The target is an HMA domain-containing protein from Microvirga.

Target sequence: MYSLHIPKMSCGGCLGTVTRAIAAVDPQARVEGDLERRIVRVETSASEATLLAALKECGYPAAPLHPAVN

Starting antibody Fv, with each chain numbered sequentially: VH: EVQLVQSGAEVKKPGESLRISCKGSGYTFTSHYIEWVRQMPGKGLEWMGDIYPDSDLTTYSPSFQGHVTISADKSISTAYLQWSSLKASDTAMYYCARNGGNGDHYFAYWGQGTLVTVSS VL: DIVMTQTPLSLPVTPGEPASISCKSSQSLYDSYKGKNALTWYLQKPGQSPQLLIYWASSRASGVPDRFSGSGSGTDFTLKISRVEAEDVGVYYCQNTYDFPLTFGQGTKLEIK

Every structure and binding outcome here is a computed prediction, and none comes from an experiment.

We begin with heavy Y52→Q + heavy T59→S, which ranks worse than the starting design. In the original, heavy Y52 rests against target H5 and P7, and heavy T59 against target K8. The mutant cannot be placed reliably. Both side chains shrink, so lost packing is a plausible cause, and we keep the starting design.

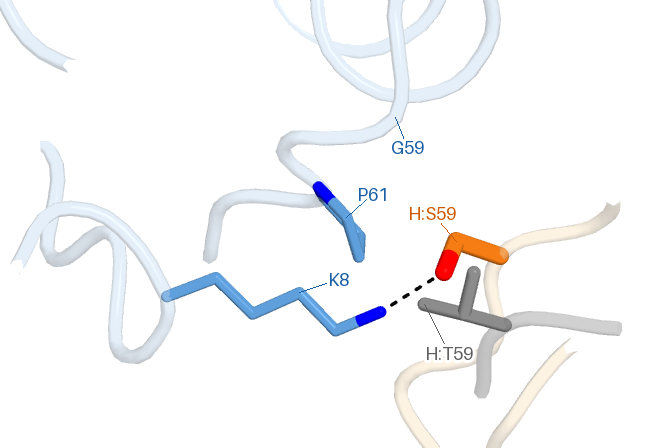
Heavy T59→S near target K8, G59 and P61, with the old side chain gray, the new one orange and target residues blue. Here and below, any dashes link polar atoms that lie close in one sampled model; a bond that most other predictions lack is treated as absent in the text.

With light K34→R, computed binding goes down. The lysine, in CDR-L1, only grazes target S10. Arginine keeps the charge on a broader tip, but its position is too uncertain for the contacts to explain the drop. We set it aside.

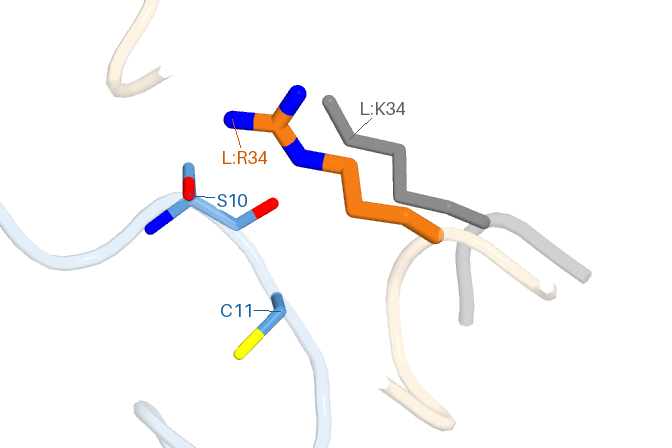
Light K34→R laid onto the earlier design's pose, near target S10 and C11.

Light F100→N, in CDR-L3, is favored by the calculation. The phenylalanine leans on target K8. Asparagine keeps that contact and adds a hydrogen bond to the backbone of target G59, which suggests that a smaller side chain suits this spot better than a ring. This becomes the working design.

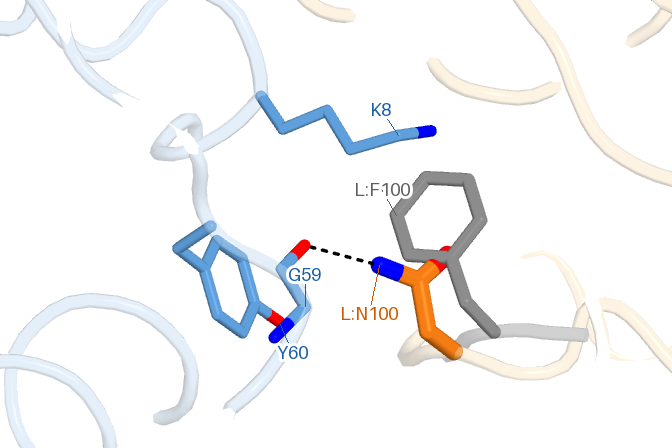
Light F100→N with target K8, G59 and Y60.

Heavy Y33→W + heavy S55→T ranks far worse and is dropped. Heavy Y33, in CDR-H1, lies against target P7 and K8, while heavy S55 just brushes target A63. No dependable pose emerges. Tryptophan may be too large for the tyrosine's space, though the threonine could also contribute.

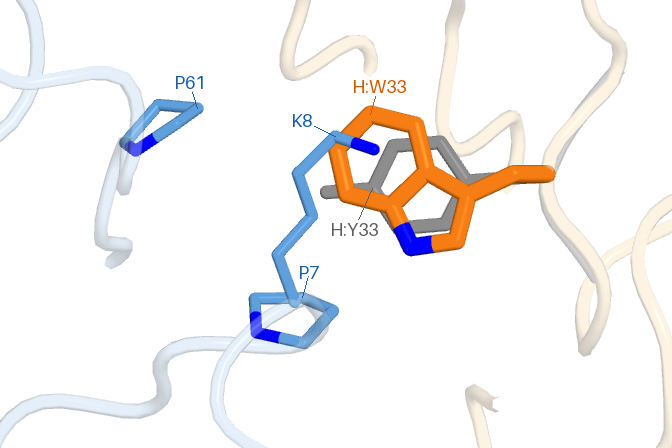
Heavy Y33→W beside target P7, K8 and P61.

Predicted binding is stronger with heavy H105→K + light L102→E. The new lysine, in CDR-H3, preserves the histidine's hydrogen bond to the backbone of target K8. Light L102 has no lasting contact, whereas the glutamate just reaches target K8, bringing a negative charge toward a positive one. That may outweigh heavy T59 losing touch with target G59, although we cannot divide the credit. Both substitutions join the working design.

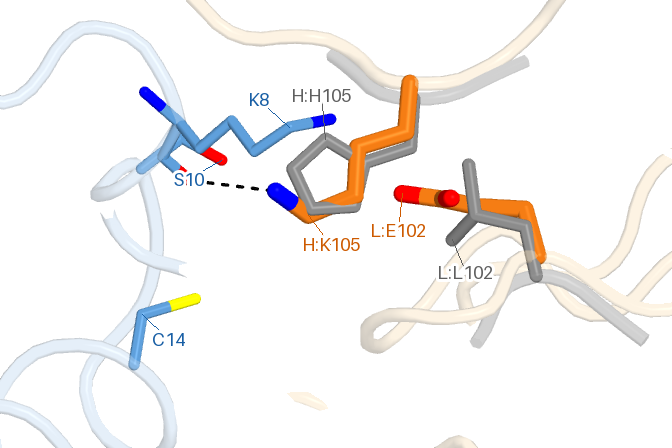
Heavy H105→K + light L102→E with target K8, S10 and C14.

The calculation strongly disfavors heavy L57→I + heavy K105→N. Heavy L57, in CDR-H2, covers a largely nonpolar patch formed by target P7, P61, A62 and A63, and heavy K105 bonds to the backbone of target K8. The mutant's placement is unresolved. Isoleucine's earlier branch might fit poorly, or asparagine might fall short. We keep neither.

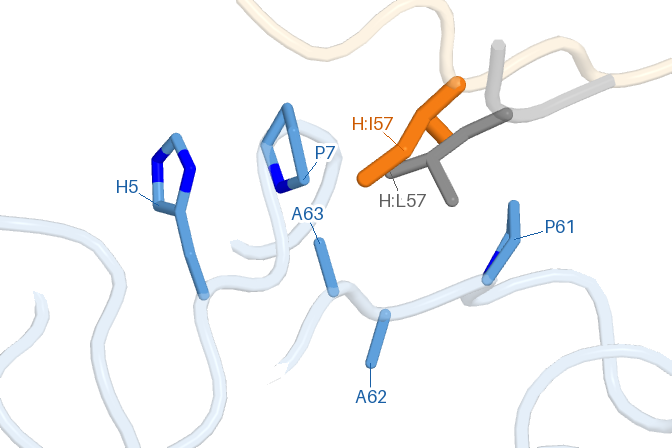
Heavy L57→I with target H5, P7, P61, A62 and A63.

For heavy T58→A + heavy G103→L, computed binding goes down sharply. Heavy T58 hydrogen-bonds to target K56, partly through backbone, while alanine only skims target P61. Heavy G103 makes a backbone hydrogen bond to target S10, but leucine instead touches and bonds to target R38. Heavy Y33 gains a bond to the backbone of target K8, yet heavy L57 leaves target A63, and heavy K105 comes close to the like charge of target K8. The interface seems to shift unfavorably, so the working design stands.

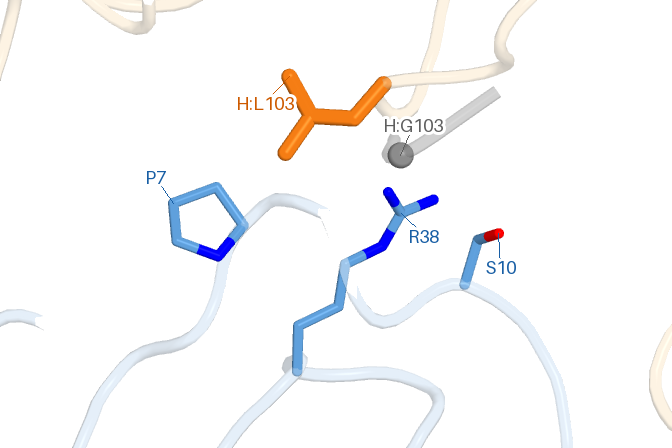
Heavy G103→L with target P7, S10 and R38.

Heavy Y52→E + heavy G103→Q also ranks much worse and is discarded. Glutamate retains the contact with target P7 but loses target H5. Glutamine, like leucine before it, trades target S10 for target R38, here with extra hydrogen bonding. Heavy T59 regains target G59, but heavy T58 releases target K56 and heavy L57 again leaves target A63. A side chain at heavy 103 may displace the binder, though neither replacement is tested alone.

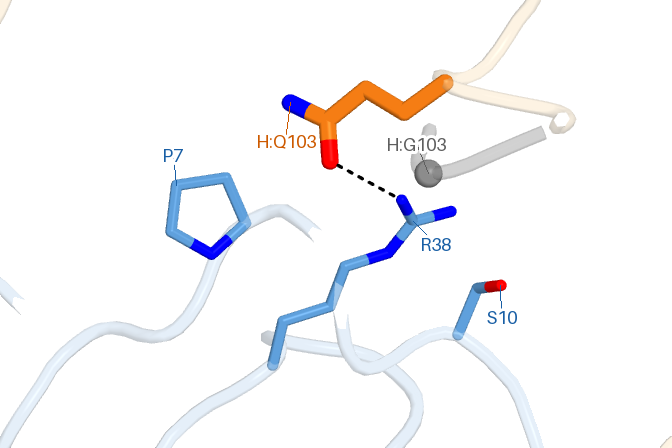
Heavy G103→Q with target P7, S10 and R38.

Heavy T59→Q + light E102→W is expected to hurt a great deal. Both original residues lie by target K8, the threonine against it and the glutamate at its edge. The model finds no convincing arrangement, but more bulk and less negative charge could well be unwelcome around that lysine. We keep the working design.

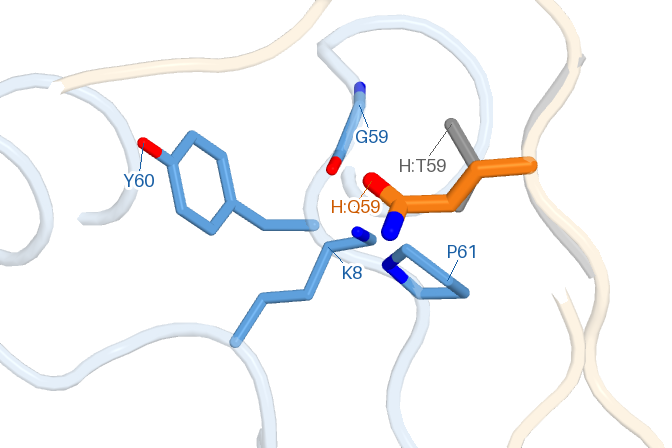
Heavy T59→Q laid onto the earlier design's pose, near target K8, G59, Y60 and P61.

With light N100→G, computed binding goes up. In the working design the asparagine now only brushes target G59 and Y60, and glycine keeps just a faint contact with the latter. The gains appear elsewhere: heavy K105 settles against target K8 and hydrogen-bonds to target Y60, and light D31 bonds to the backbone of target G12. Removing the side chain probably lets the neighboring loops seat better, in keeping with the earlier gain from shrinking this position. We carry the glycine forward.

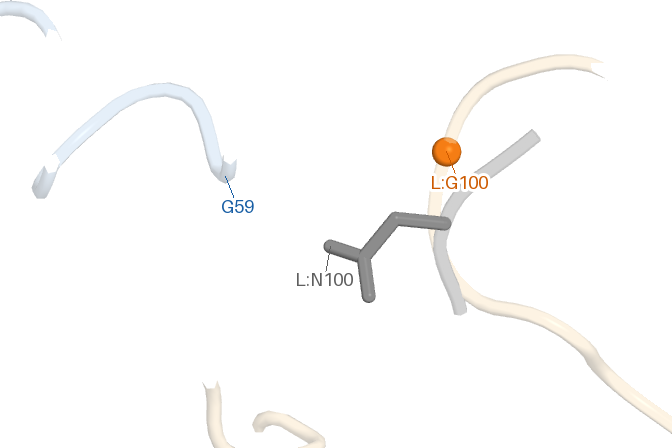
Light N100→G near target G59.

Light K34→R + light A38→G ranks better. Where lysine only grazes target S10, arginine now hydrogen-bonds to its backbone. Light 38 makes no lasting target contact with either residue. Light D99 comes to rest on target G13, while heavy K105 stops leaning on target K8. Recall that this arginine alone is disfavored in the starting design. The glycine at light 38, or the substitutions adopted since, may allow it a better position. Both enter the working design.

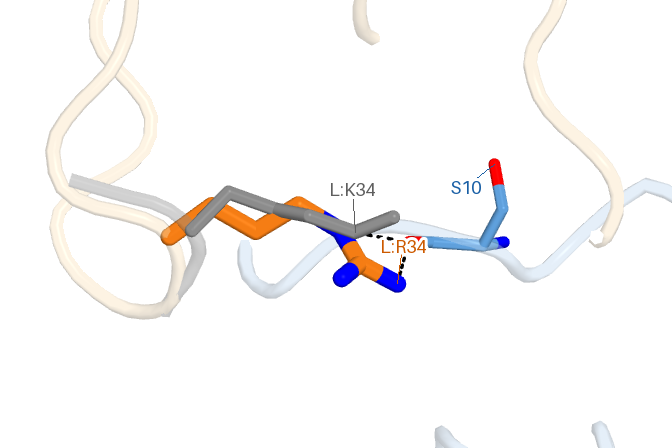
Light K34→R with target S10.

Predicted binding is essentially unchanged by heavy Y52→T + light R34→H. Threonine keeps target P7 but loses target H5, and histidine exchanges the bond to target S10 for faint contacts with target S10 and C11. Heavy Y33 leaves target P7 and heavy T59 leaves target K8. In return, heavy D50 presses against target K8 and heavy K105 bonds to its backbone. These changes may cancel out, so neither the tyrosine nor the arginine looks indispensable. The working design stays.

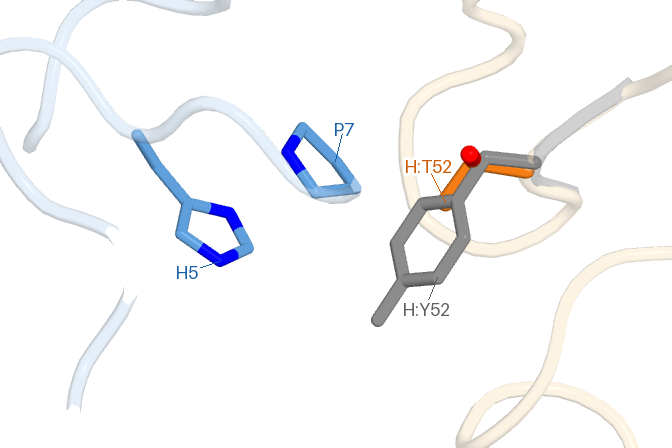
Heavy Y52→T with target H5 and P7.

Heavy L57→H makes predicted binding far weaker. As a lone substitution, it ties the loss to this position. Leucine's contacts with target P7, P61, A62 and A63 give way to an uncertain pose. A flat, polar ring is probably a poor match for prolines and alanines, and we retain leucine.

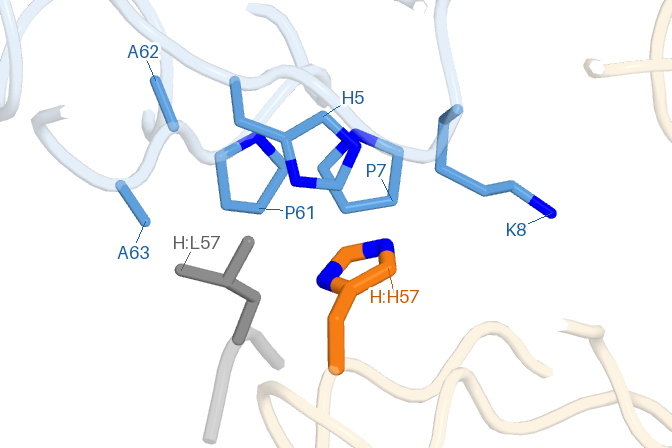
Heavy L57→H with target H5, P7, K8, P61, A62 and A63.

Heavy D50→E + light D31→E is strongly disfavored. Heavy D50 forms a salt bridge with target K8, while light D31 touches target C11 and bonds to the backbone of target G12. Both charges survive, yet the complex cannot be modelled with confidence. The extra length presumably upsets at least one site, so both aspartates remain.

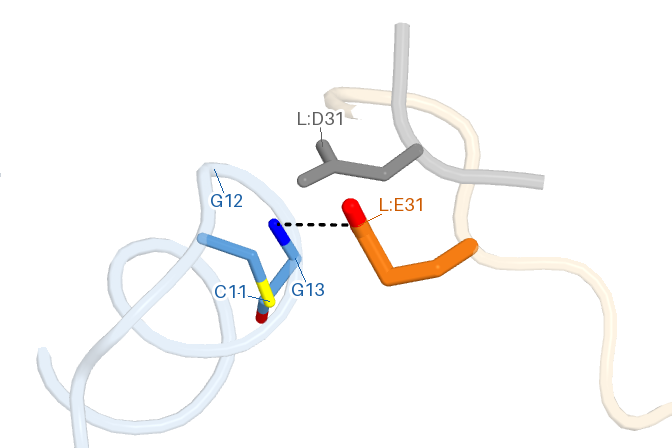
Light D31→E with target C11, G12 and G13.

Computed binding falls steeply with heavy K105→M + light E102→S. Methionine lacks the amino group that bonds to target Y60, and merely brushes target S10. Light E102 by now forms a salt bridge with target K8, whereas serine, short and neutral, has no stable contact. Losing either polar link could account for the result, and we keep both originals.

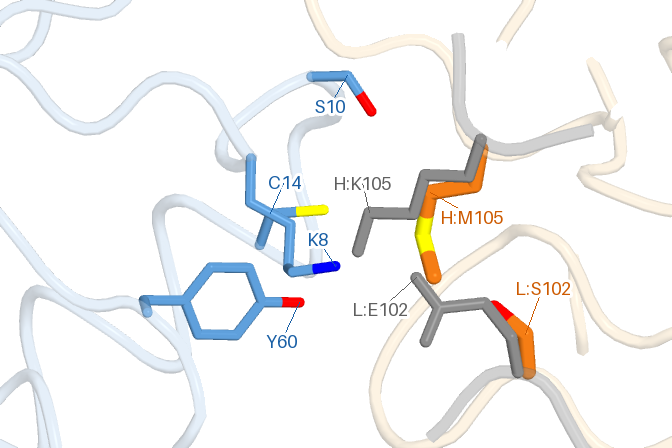
Heavy K105→M + light E102→S with target K8, S10, C14 and Y60.

Heavy Y52→L + heavy T59→I ranks far worse and is not adopted. The tyrosine sits against target H5 and P7 and the threonine against target K8, but their nonpolar replacements yield no trustworthy pose. Every mutant that alters heavy T59 is disfavored, hinting at a close fit there, although each carries a second substitution.

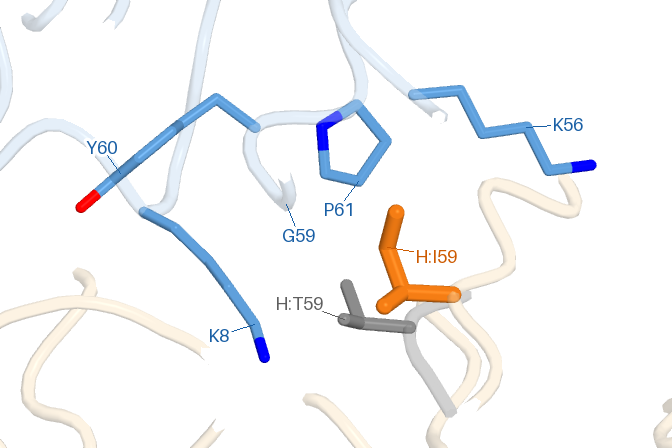
Heavy T59→I with target K8, K56, G59, Y60 and P61.

The best design overall is therefore the working design, which differs from the start by heavy H105→K + light K34→R + light A38→G + light F100→G + light L102→E. It ranks far better than the start, and its interface is predicted with confidence.

Final sequence: VH: EVQLVQSGAEVKKPGESLRISCKGSGYTFTSHYIEWVRQMPGKGLEWMGDIYPDSDLTTYSPSFQGHVTISADKSISTAYLQWSSLKASDTAMYYCARNGGNGDKYFAYWGQGTLVTVSS VL: DIVMTQTPLSLPVTPGEPASISCKSSQSLYDSYRGKNGLTWYLQKPGQSPQLLIYWASSRASGVPDRFSGSGSGTDFTLKISRVEAEDVGVYYCQNTYDGPETFGQGTKLEIK

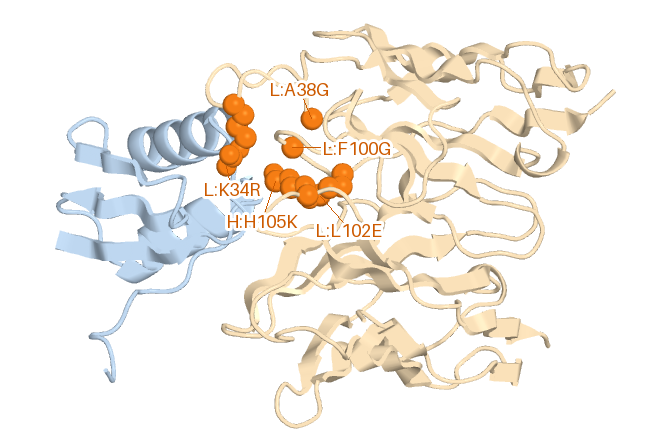
The whole final complex, with the target pale blue, the binder pale orange and side chains that differ from the start as orange spheres.

So what does this target want? The predictions favor acidic partners for target K8, supplied by heavy D50 and light E102, with heavy Y33 and T59 fitted alongside. They favor nonpolar leucine at heavy 57 over target P7 and P61 to A63. Heavy Y52 covers target H5 and P7, though threonine is tolerated there in one combination.

Around this core, the predictions favor well-placed hydrogen bonds: heavy T58 to target K56, heavy K105 to target Y60, heavy G103 and light R34 to target S10, light D31 to target G12, light Y98 to target G13, and light D99 to target T17 and Y60. Light Y33 adds packing against target L35.

The clearest lessons, from lone substitutions, are to avoid bulk at light 100, where glycine does best, and histidine at heavy 57. More tentatively, the paired substitutions argue against giving heavy 103 a side chain, enlarging heavy 33, altering heavy 59, lengthening the aspartates at heavy 50 and light 31, or removing the charges at heavy 105 and light 102.